# Antibody substitutions against an HTH gntR-type domain

The target was the HTH gntR-type domain-containing protein of Dactylosporangium siamense.

Target sequence: MSLHIYLAGMVDPDGPIPVYVQIADIIQQRIEAGELQPNRPIPSELALQQEFGVARGTARRAVELLRDRGLVFTVPQRGTFVVDGPPRHQ

Starting antibody Fv, numbered sequentially along each chain: VH: QVQLQESGPGLVKPSQTLSLSCTVSGGSITTSGRQWSWIRQYPGKGLEWIGYIIYDGYTRYNPSLKSRITISQHTSENQFSLKLNSVTVADTAVYYCARAKLGYGGTSYLDIWGQGTMVTVSS VL: QSVLTQPPSASGSPGQSVTISCTGTSSNIGRYNSVSWYQHHPGKAPKLIISEVSKRPSGVPDRFSGSKSGNTASLTVSGLQAEDEAEYYCSSTLRYNRVVFGGGTKLTVL

All structures and changes in binding described here came from computation, not from measurement.

## The heavy-chain loops and the light-chain edge

The first step combined heavy-chain Y58->E with light-chain R31->N, and the variant greatly underperformed the starting design in silico. Heavy-chain Y58 had rested against target R69, and light-chain R31 had formed a salt bridge with target D84. The variant could not be placed reliably, so neither loss could be singled out.

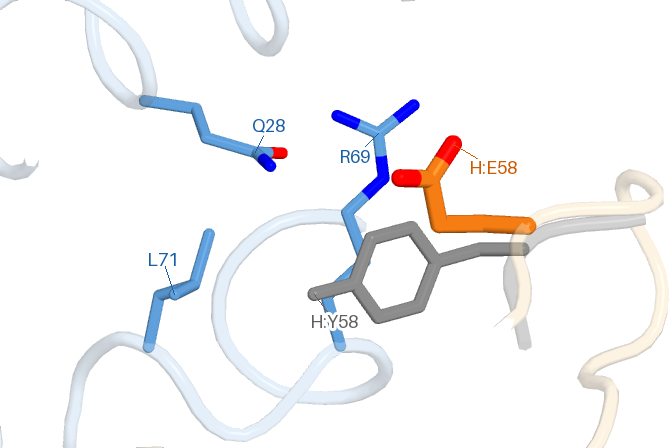
Heavy-chain Y58->E near target Q28, R69 and L71, with the old side chain gray, the new one orange and target residues blue. Dashes in these pictures mark polar contacts in a single prediction; a bond that most other predictions lack is treated as absent in the text.

Heavy-chain Q35->R and G105->Y made the modelled interaction stronger, and this variant became the template. Glutamine had hydrogen-bonded to the backbone of target D68, whereas the longer arginine also reached that of R67, near the end of a helix. In CDR-H3, the new tyrosine covered target strand residues F73 and V75, taking over from heavy-chain Y104. Either substitution could have supplied the gain.

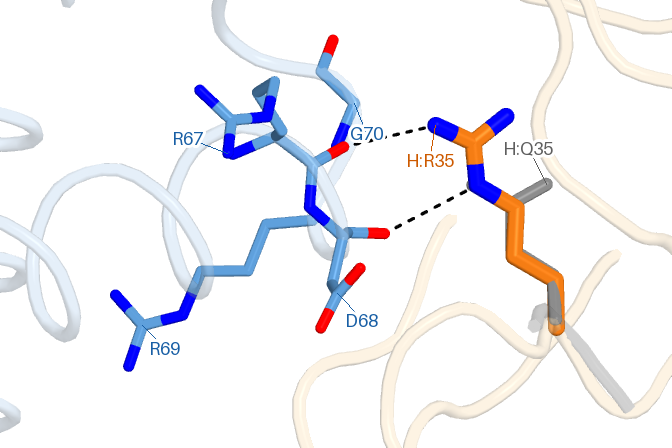
Heavy-chain Q35->R with target R67, D68, R69 and G70.

With heavy-chain Y104->D and light-chain N97->Q, the design was expected to be a much stronger binder and replaced the template. Aspartate kept the tyrosine's contact with target P76, while glutamine gave up a hydrogen bond to target G70 but spanned both G70 and V83. Heavy-chain Y105 gained a backbone-to-backbone hydrogen bond with target T74, suggesting a better seated CDR-H3. The light-chain R31 salt bridge disappeared, so it was evidently dispensable.

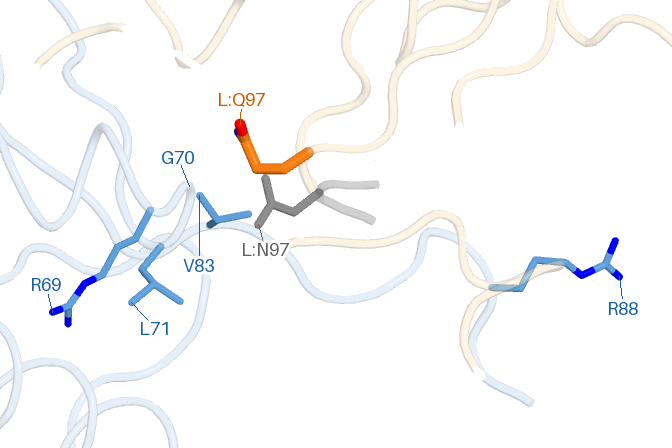
Light-chain N97->Q with target R69, G70, L71, V83 and R88.

## CDR-H2 and the end of the target helix

The next step, heavy-chain Y55->W and R60->Y, weakened the modelled interaction sharply. Tryptophan added target Y20 to the existing L65 contact, but tyrosine lost the arginine's hydrogen bonds to the target backbone at R69 and G70, lying against Q90 instead. The pose shifted, and CDR-H3 lost contacts with target R67, T74 and P76.

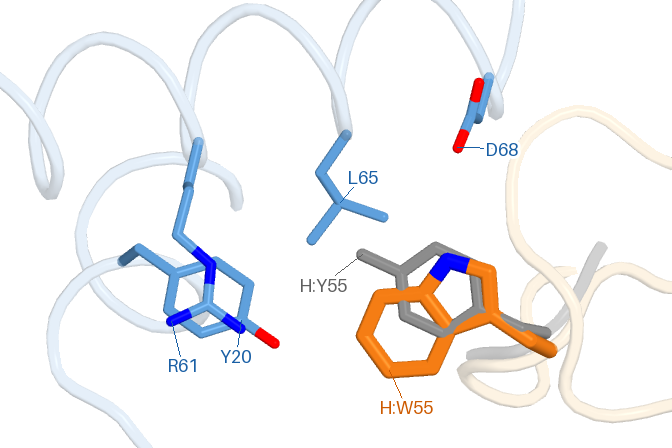
Heavy-chain Y55->W with target Y20, R61, L65 and D68.

Heavy-chain R60->I with Y105->L also underperformed in silico. Isoleucine, whose side chain cannot donate hydrogen bonds, only grazed target R69. Leucine retained target V75 but lost P76 and the backbone bond to T74, perhaps because a broad ring held the loop against the strand better.

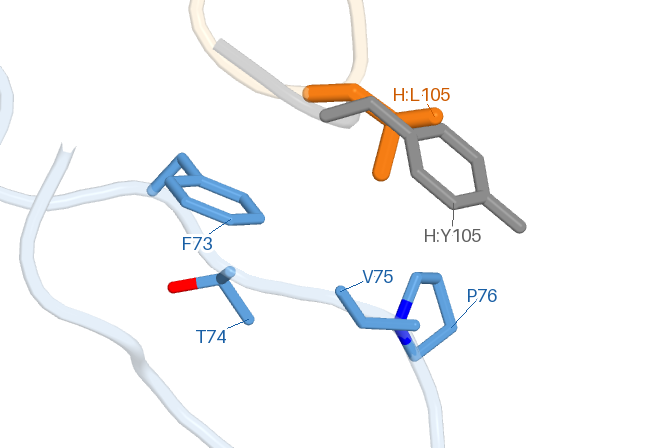
Heavy-chain Y105->L with target F73, T74, V75 and P76.

Heavy-chain R60->K and light-chain Y32->P outperformed the template in silico and were carried forward. Lysine kept the backbone hydrogen bond to target G70 but not to R69, and heavy-chain L102 regained contact with target D68. Neither residue at light-chain position 32 touched the target consistently. These contacts did not clearly explain the gain.

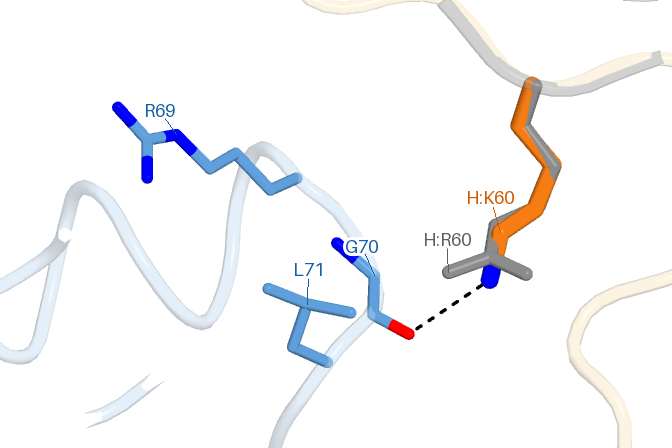
Heavy-chain R60->K with target R69, G70 and L71.

## CDR-H3 and CDR-L3 beside the target strand

Heavy-chain L102->V with light-chain Q97->M left the modelled interaction essentially unchanged, and the template was retained. The shorter valine scarcely reached target R67 and D68, against which leucine had packed. Methionine bridged target G70 and V83 as glutamine had, suggesting that reach mattered more than an amide there.

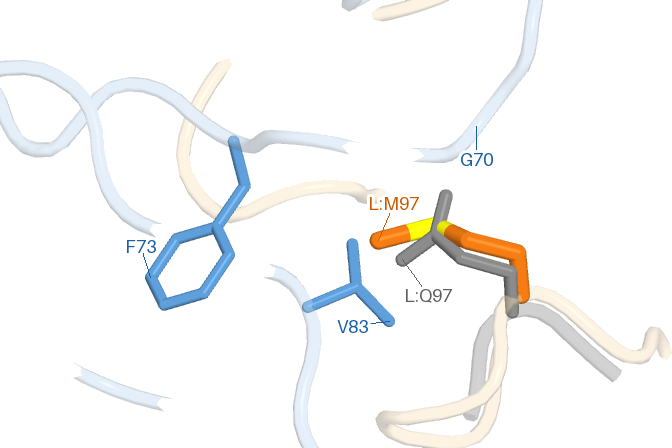
Light-chain Q97->M with target G70, F73 and V83.

A much weaker binder was expected from heavy-chain D104->S and light-chain Q97->D. Serine lost the contact with target P76, while aspartate left target G70 and only brushed V83. A short, charged side chain probably suited that nonpolar patch poorly, although the serine could have accounted for the decline.

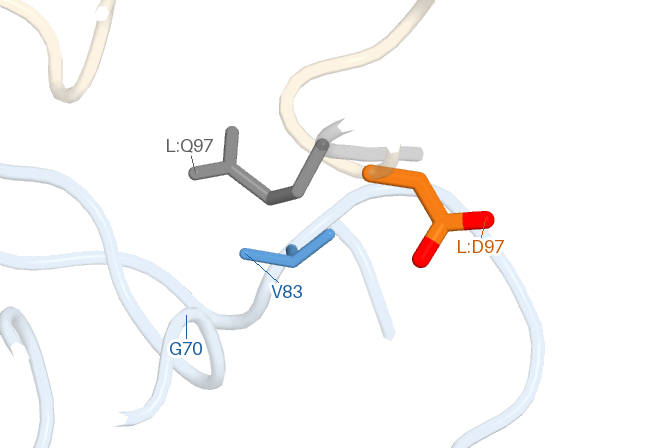
Light-chain Q97->D with target G70 and V83.

## Around target D68 and R69

Heavy-chain Y58->M and G106->K underperformed by a wide margin in silico. No dependable pose emerged. Methionine removed the ring that had lain against target R69, and lysine added bulk and charge where glycine had skimmed target F73. As in the first step, an aromatic partner for that arginine may have been missed.

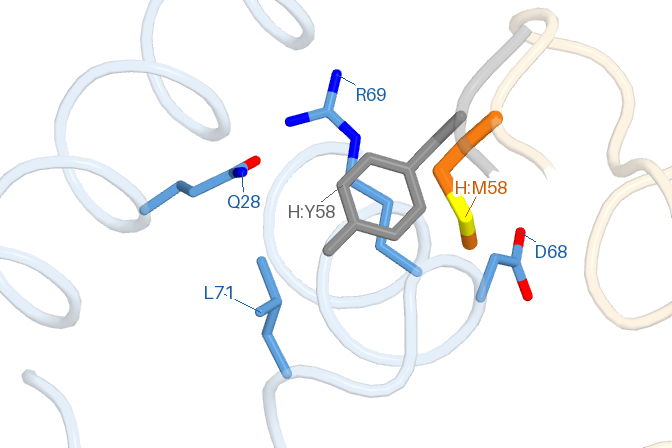
Heavy-chain Y58->M with target Q28, D68, R69 and L71.

For heavy-chain G33->R and Y52->W, predicted binding was about level with the template, which stayed in place. Arginine preserved the backbone hydrogen bond to target D68 and added a salt bridge with E64. Tryptophan packed against target R69 instead of bonding to its backbone, and heavy-chain K60 lost its bond to target G70. Gains and losses may have cancelled.

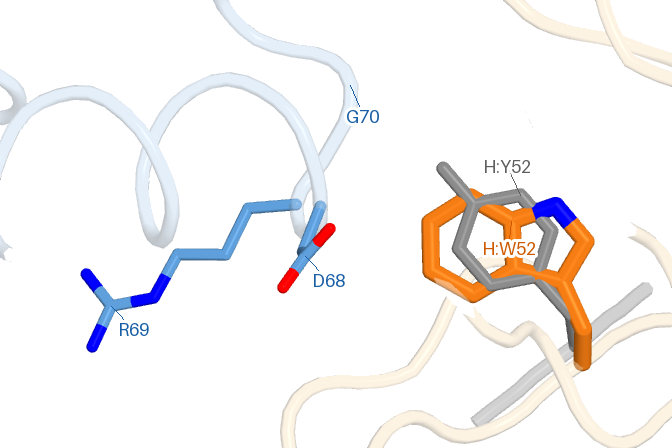
Heavy-chain Y52->W with target D68, R69 and G70.

The modelled interaction became far weaker with heavy-chain R35->V and Y55->P. Valine could not replace the arginine's bonds to the target backbone at R67 and D68. Proline removed a tyrosine that by then hydrogen-bonded to target Y20 and covered L65, and it may also have distorted CDR-H2. The resulting complex was too uncertain to interpret.

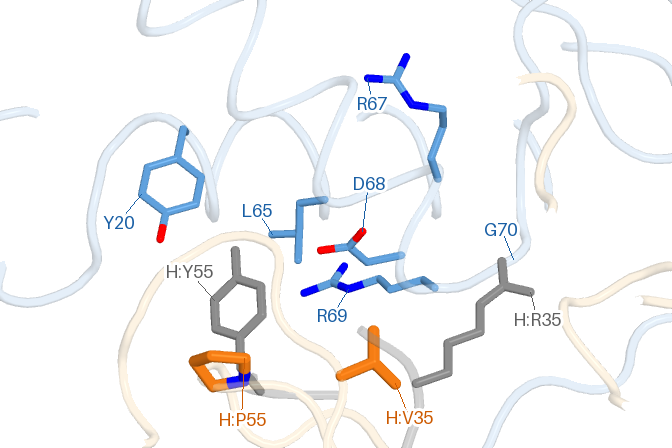
Heavy-chain R35->V and Y55->P with target Y20, L65, R67, D68, R69 and G70.

Heavy-chain R35->L and D56->G likewise gave a much weaker predicted binder. Leucine offered no side-chain donor to the target helix, and glycine removed the aspartate that had touched target L65 and formed a salt bridge with R69. Again, the antibody found no credible position.

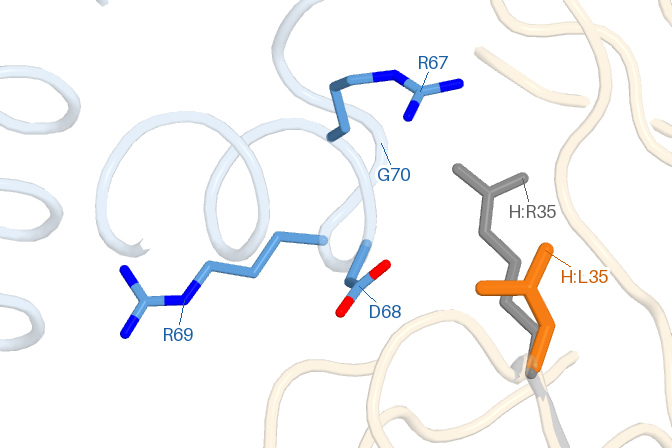
Heavy-chain R35->L, with the variant laid onto the earlier design's pose, beside target R67, D68, R69 and G70.

Pairing heavy-chain D56->N with light-chain R95->G weakened the modelled interaction greatly. Asparagine, similar in shape to aspartate but neutral, lost the salt bridge with target R69, while glycine lost the one with target D84. The pose moved and the CDR-H2 contacts rearranged, suggesting that one or both charge pairs had held the antibody in register.

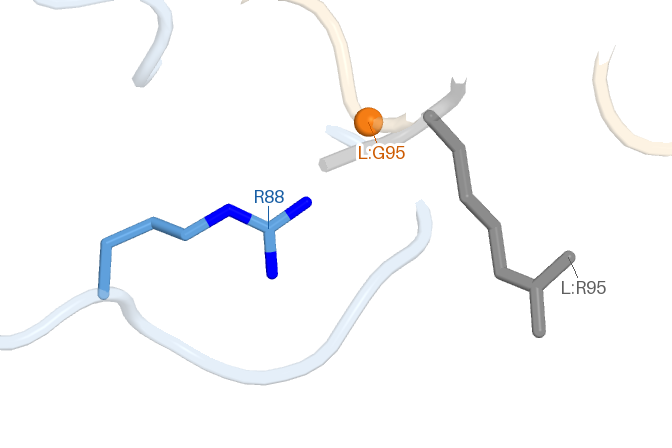
Light-chain R95->G, with the old binder laid onto the new pose, beside target R88.

Heavy-chain R35->E with D56->N fell far below the template in silico. No trustworthy pose was obtained. Beyond removing the charge that had paired with target R69, this step introduced a carboxylate where arginine had bonded to the target backbone at R67 and D68. Those carbonyls and the acidic target D68 would probably have repelled it.

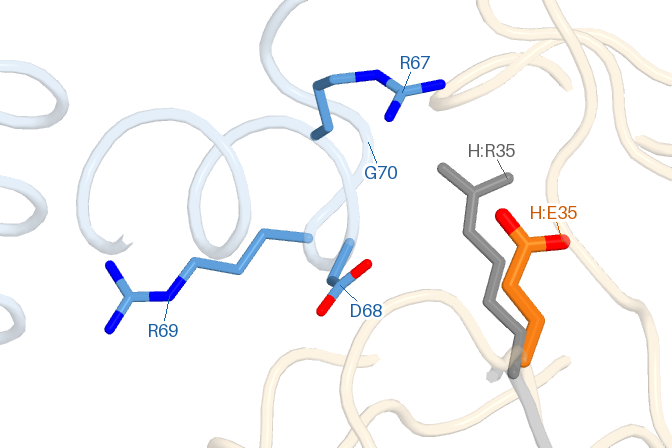
Heavy-chain R35->E, with the variant laid onto the earlier design's pose, beside target R67, D68, R69 and G70.

The variant carrying heavy-chain G33->A and D104->S was expected to bind much more weakly. Alanine kept the backbone hydrogen bond to target D68, whereas serine again lost target P76. Since heavy-chain position 33 had accommodated arginine, and both serine variants fared badly, the loss of aspartate was the likelier cause.

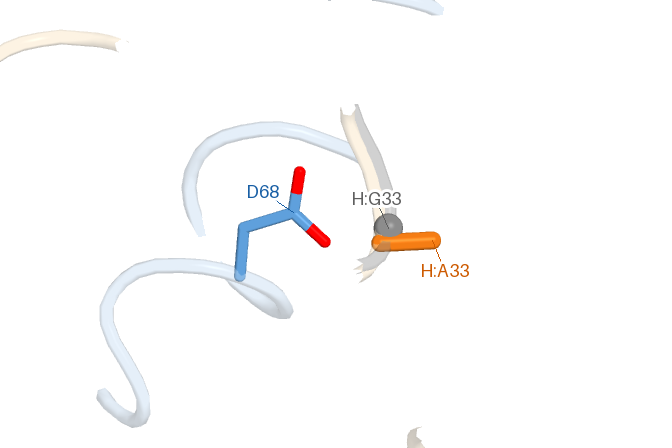
Heavy-chain G33->A with target D68.

Heavy-chain Y52->L and G103->K markedly underperformed in silico. Leucine lost the tyrosine's backbone bond to target R69, and lysine found no lasting partner where glycine had grazed target R67. Heavy-chain K60 and L102 also released target G70 and D68. Given the earlier tolerance of tryptophan, heavy-chain position 52 may have needed a ring, though the lysine could equally have disturbed CDR-H3.

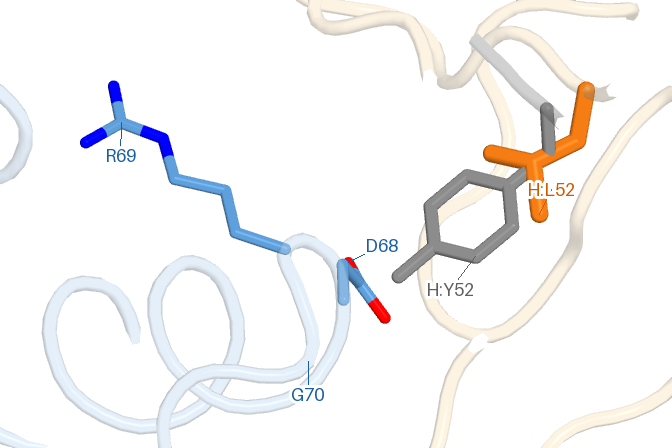
Heavy-chain Y52->L with target D68, R69 and G70.

## CDR-L3 and the target's C-terminal loop

Reverting heavy-chain R35->Q alongside light-chain Q97->H made the modelled interaction weaker. Glutamine bonded to the target backbone at D68 but not R67, and histidine touched target G70 but not V83. Both thus reached less of the target, and light-chain R95 lost its salt bridge with target D84.

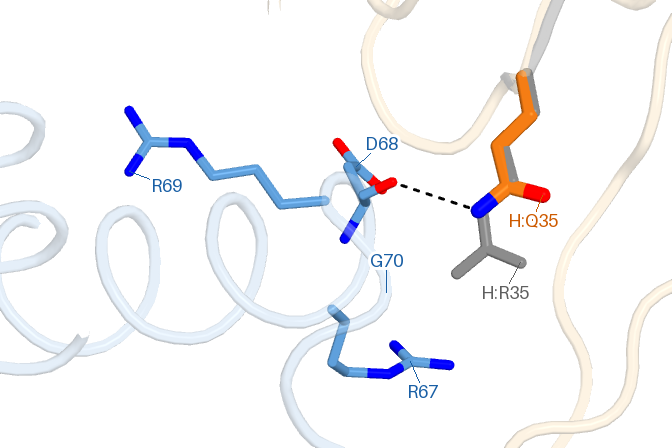
Heavy-chain R35->Q with target R67, D68, R69 and G70.

Heavy-chain D56->Q with light-chain Y96->Q was expected to be a far weaker binder. The heavy-chain glutamine still touched target L65 but formed no salt bridge with R69. The light-chain glutamine only skimmed the loop that tyrosine had covered from target D84 to P87, where an aromatic face probably suited the glycine and prolines.

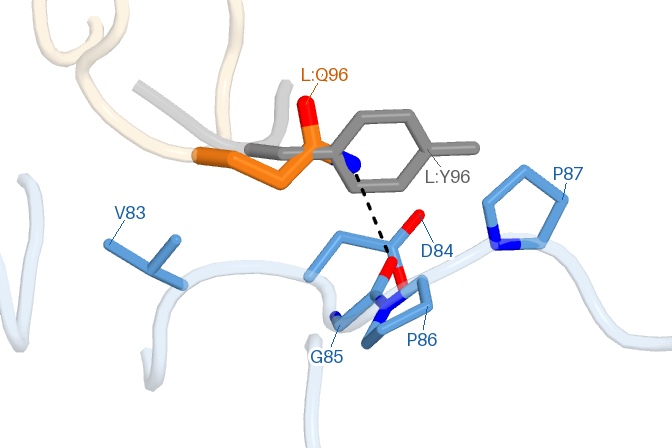
Light-chain Y96->Q with target V83, D84, G85, P86 and P87.

## The preferred interface

The best design was the template from the sixth step, carrying heavy-chain Q35->R, R60->K, Y104->D and G105->Y with light-chain Y32->P and N97->Q. It far outperformed the starting design in silico, and its interface was predicted with confidence.

Its sequence was: VH: QVQLQESGPGLVKPSQTLSLSCTVSGGSITTSGRRWSWIRQYPGKGLEWIGYIIYDGYTKYNPSLKSRITISQHTSENQFSLKLNSVTVADTAVYYCARAKLGDYGTSYLDIWGQGTMVTVSS VL: QSVLTQPPSASGSPGQSVTISCTGTSSNIGRPNSVSWYQHHPGKAPKLIISEVSKRPSGVPDRFSGSKSGNTASLTVSGLQAEDEAEYYCSSTLRYQRVVFGGGTKLTVL

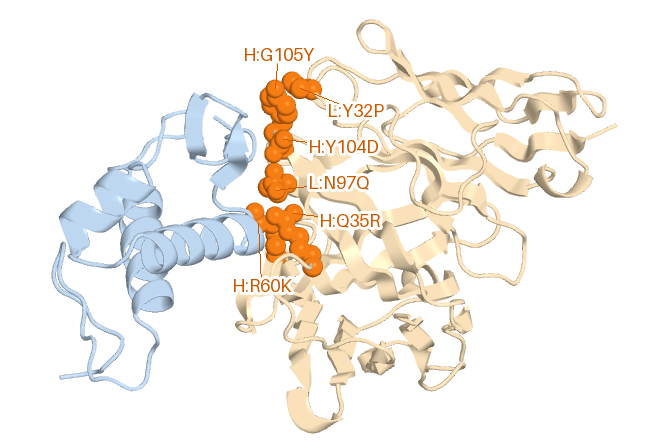
The final complex, with the target pale blue, the binder pale orange and side chains that differ from the start as orange spheres.

Because substitutions came in pairs, individual preferences remained inferences. At the end of the target helix, the predictions favored long, positively charged hydrogen-bond donors: arginine at heavy-chain 35 for the backbone of target R67 and D68, and lysine or arginine at heavy-chain 60 for target G70. Target R69 was best met by heavy-chain D56 and aromatic residues at heavy-chain 52 and 58, with heavy-chain Y55 covering nearby target Y20 and L65.

Along target T74 to P76, the predictions favored heavy-chain D104 and Y105. The target's C-terminal loop suited light-chain R95 opposite its D84, light-chain Y96 across its prolines, and a long, neutral glutamine or methionine at light-chain 97 between its G70 and V83.

Heavy-chain positions 33 and 102 appeared more permissive. The predictions argued against neutralizing heavy-chain D56, shortening heavy-chain D104 to serine, placing aliphatic or acidic residues at heavy-chain 35, removing the contacting aromatic rings, or putting lysine in place of heavy-chain G103 or G106.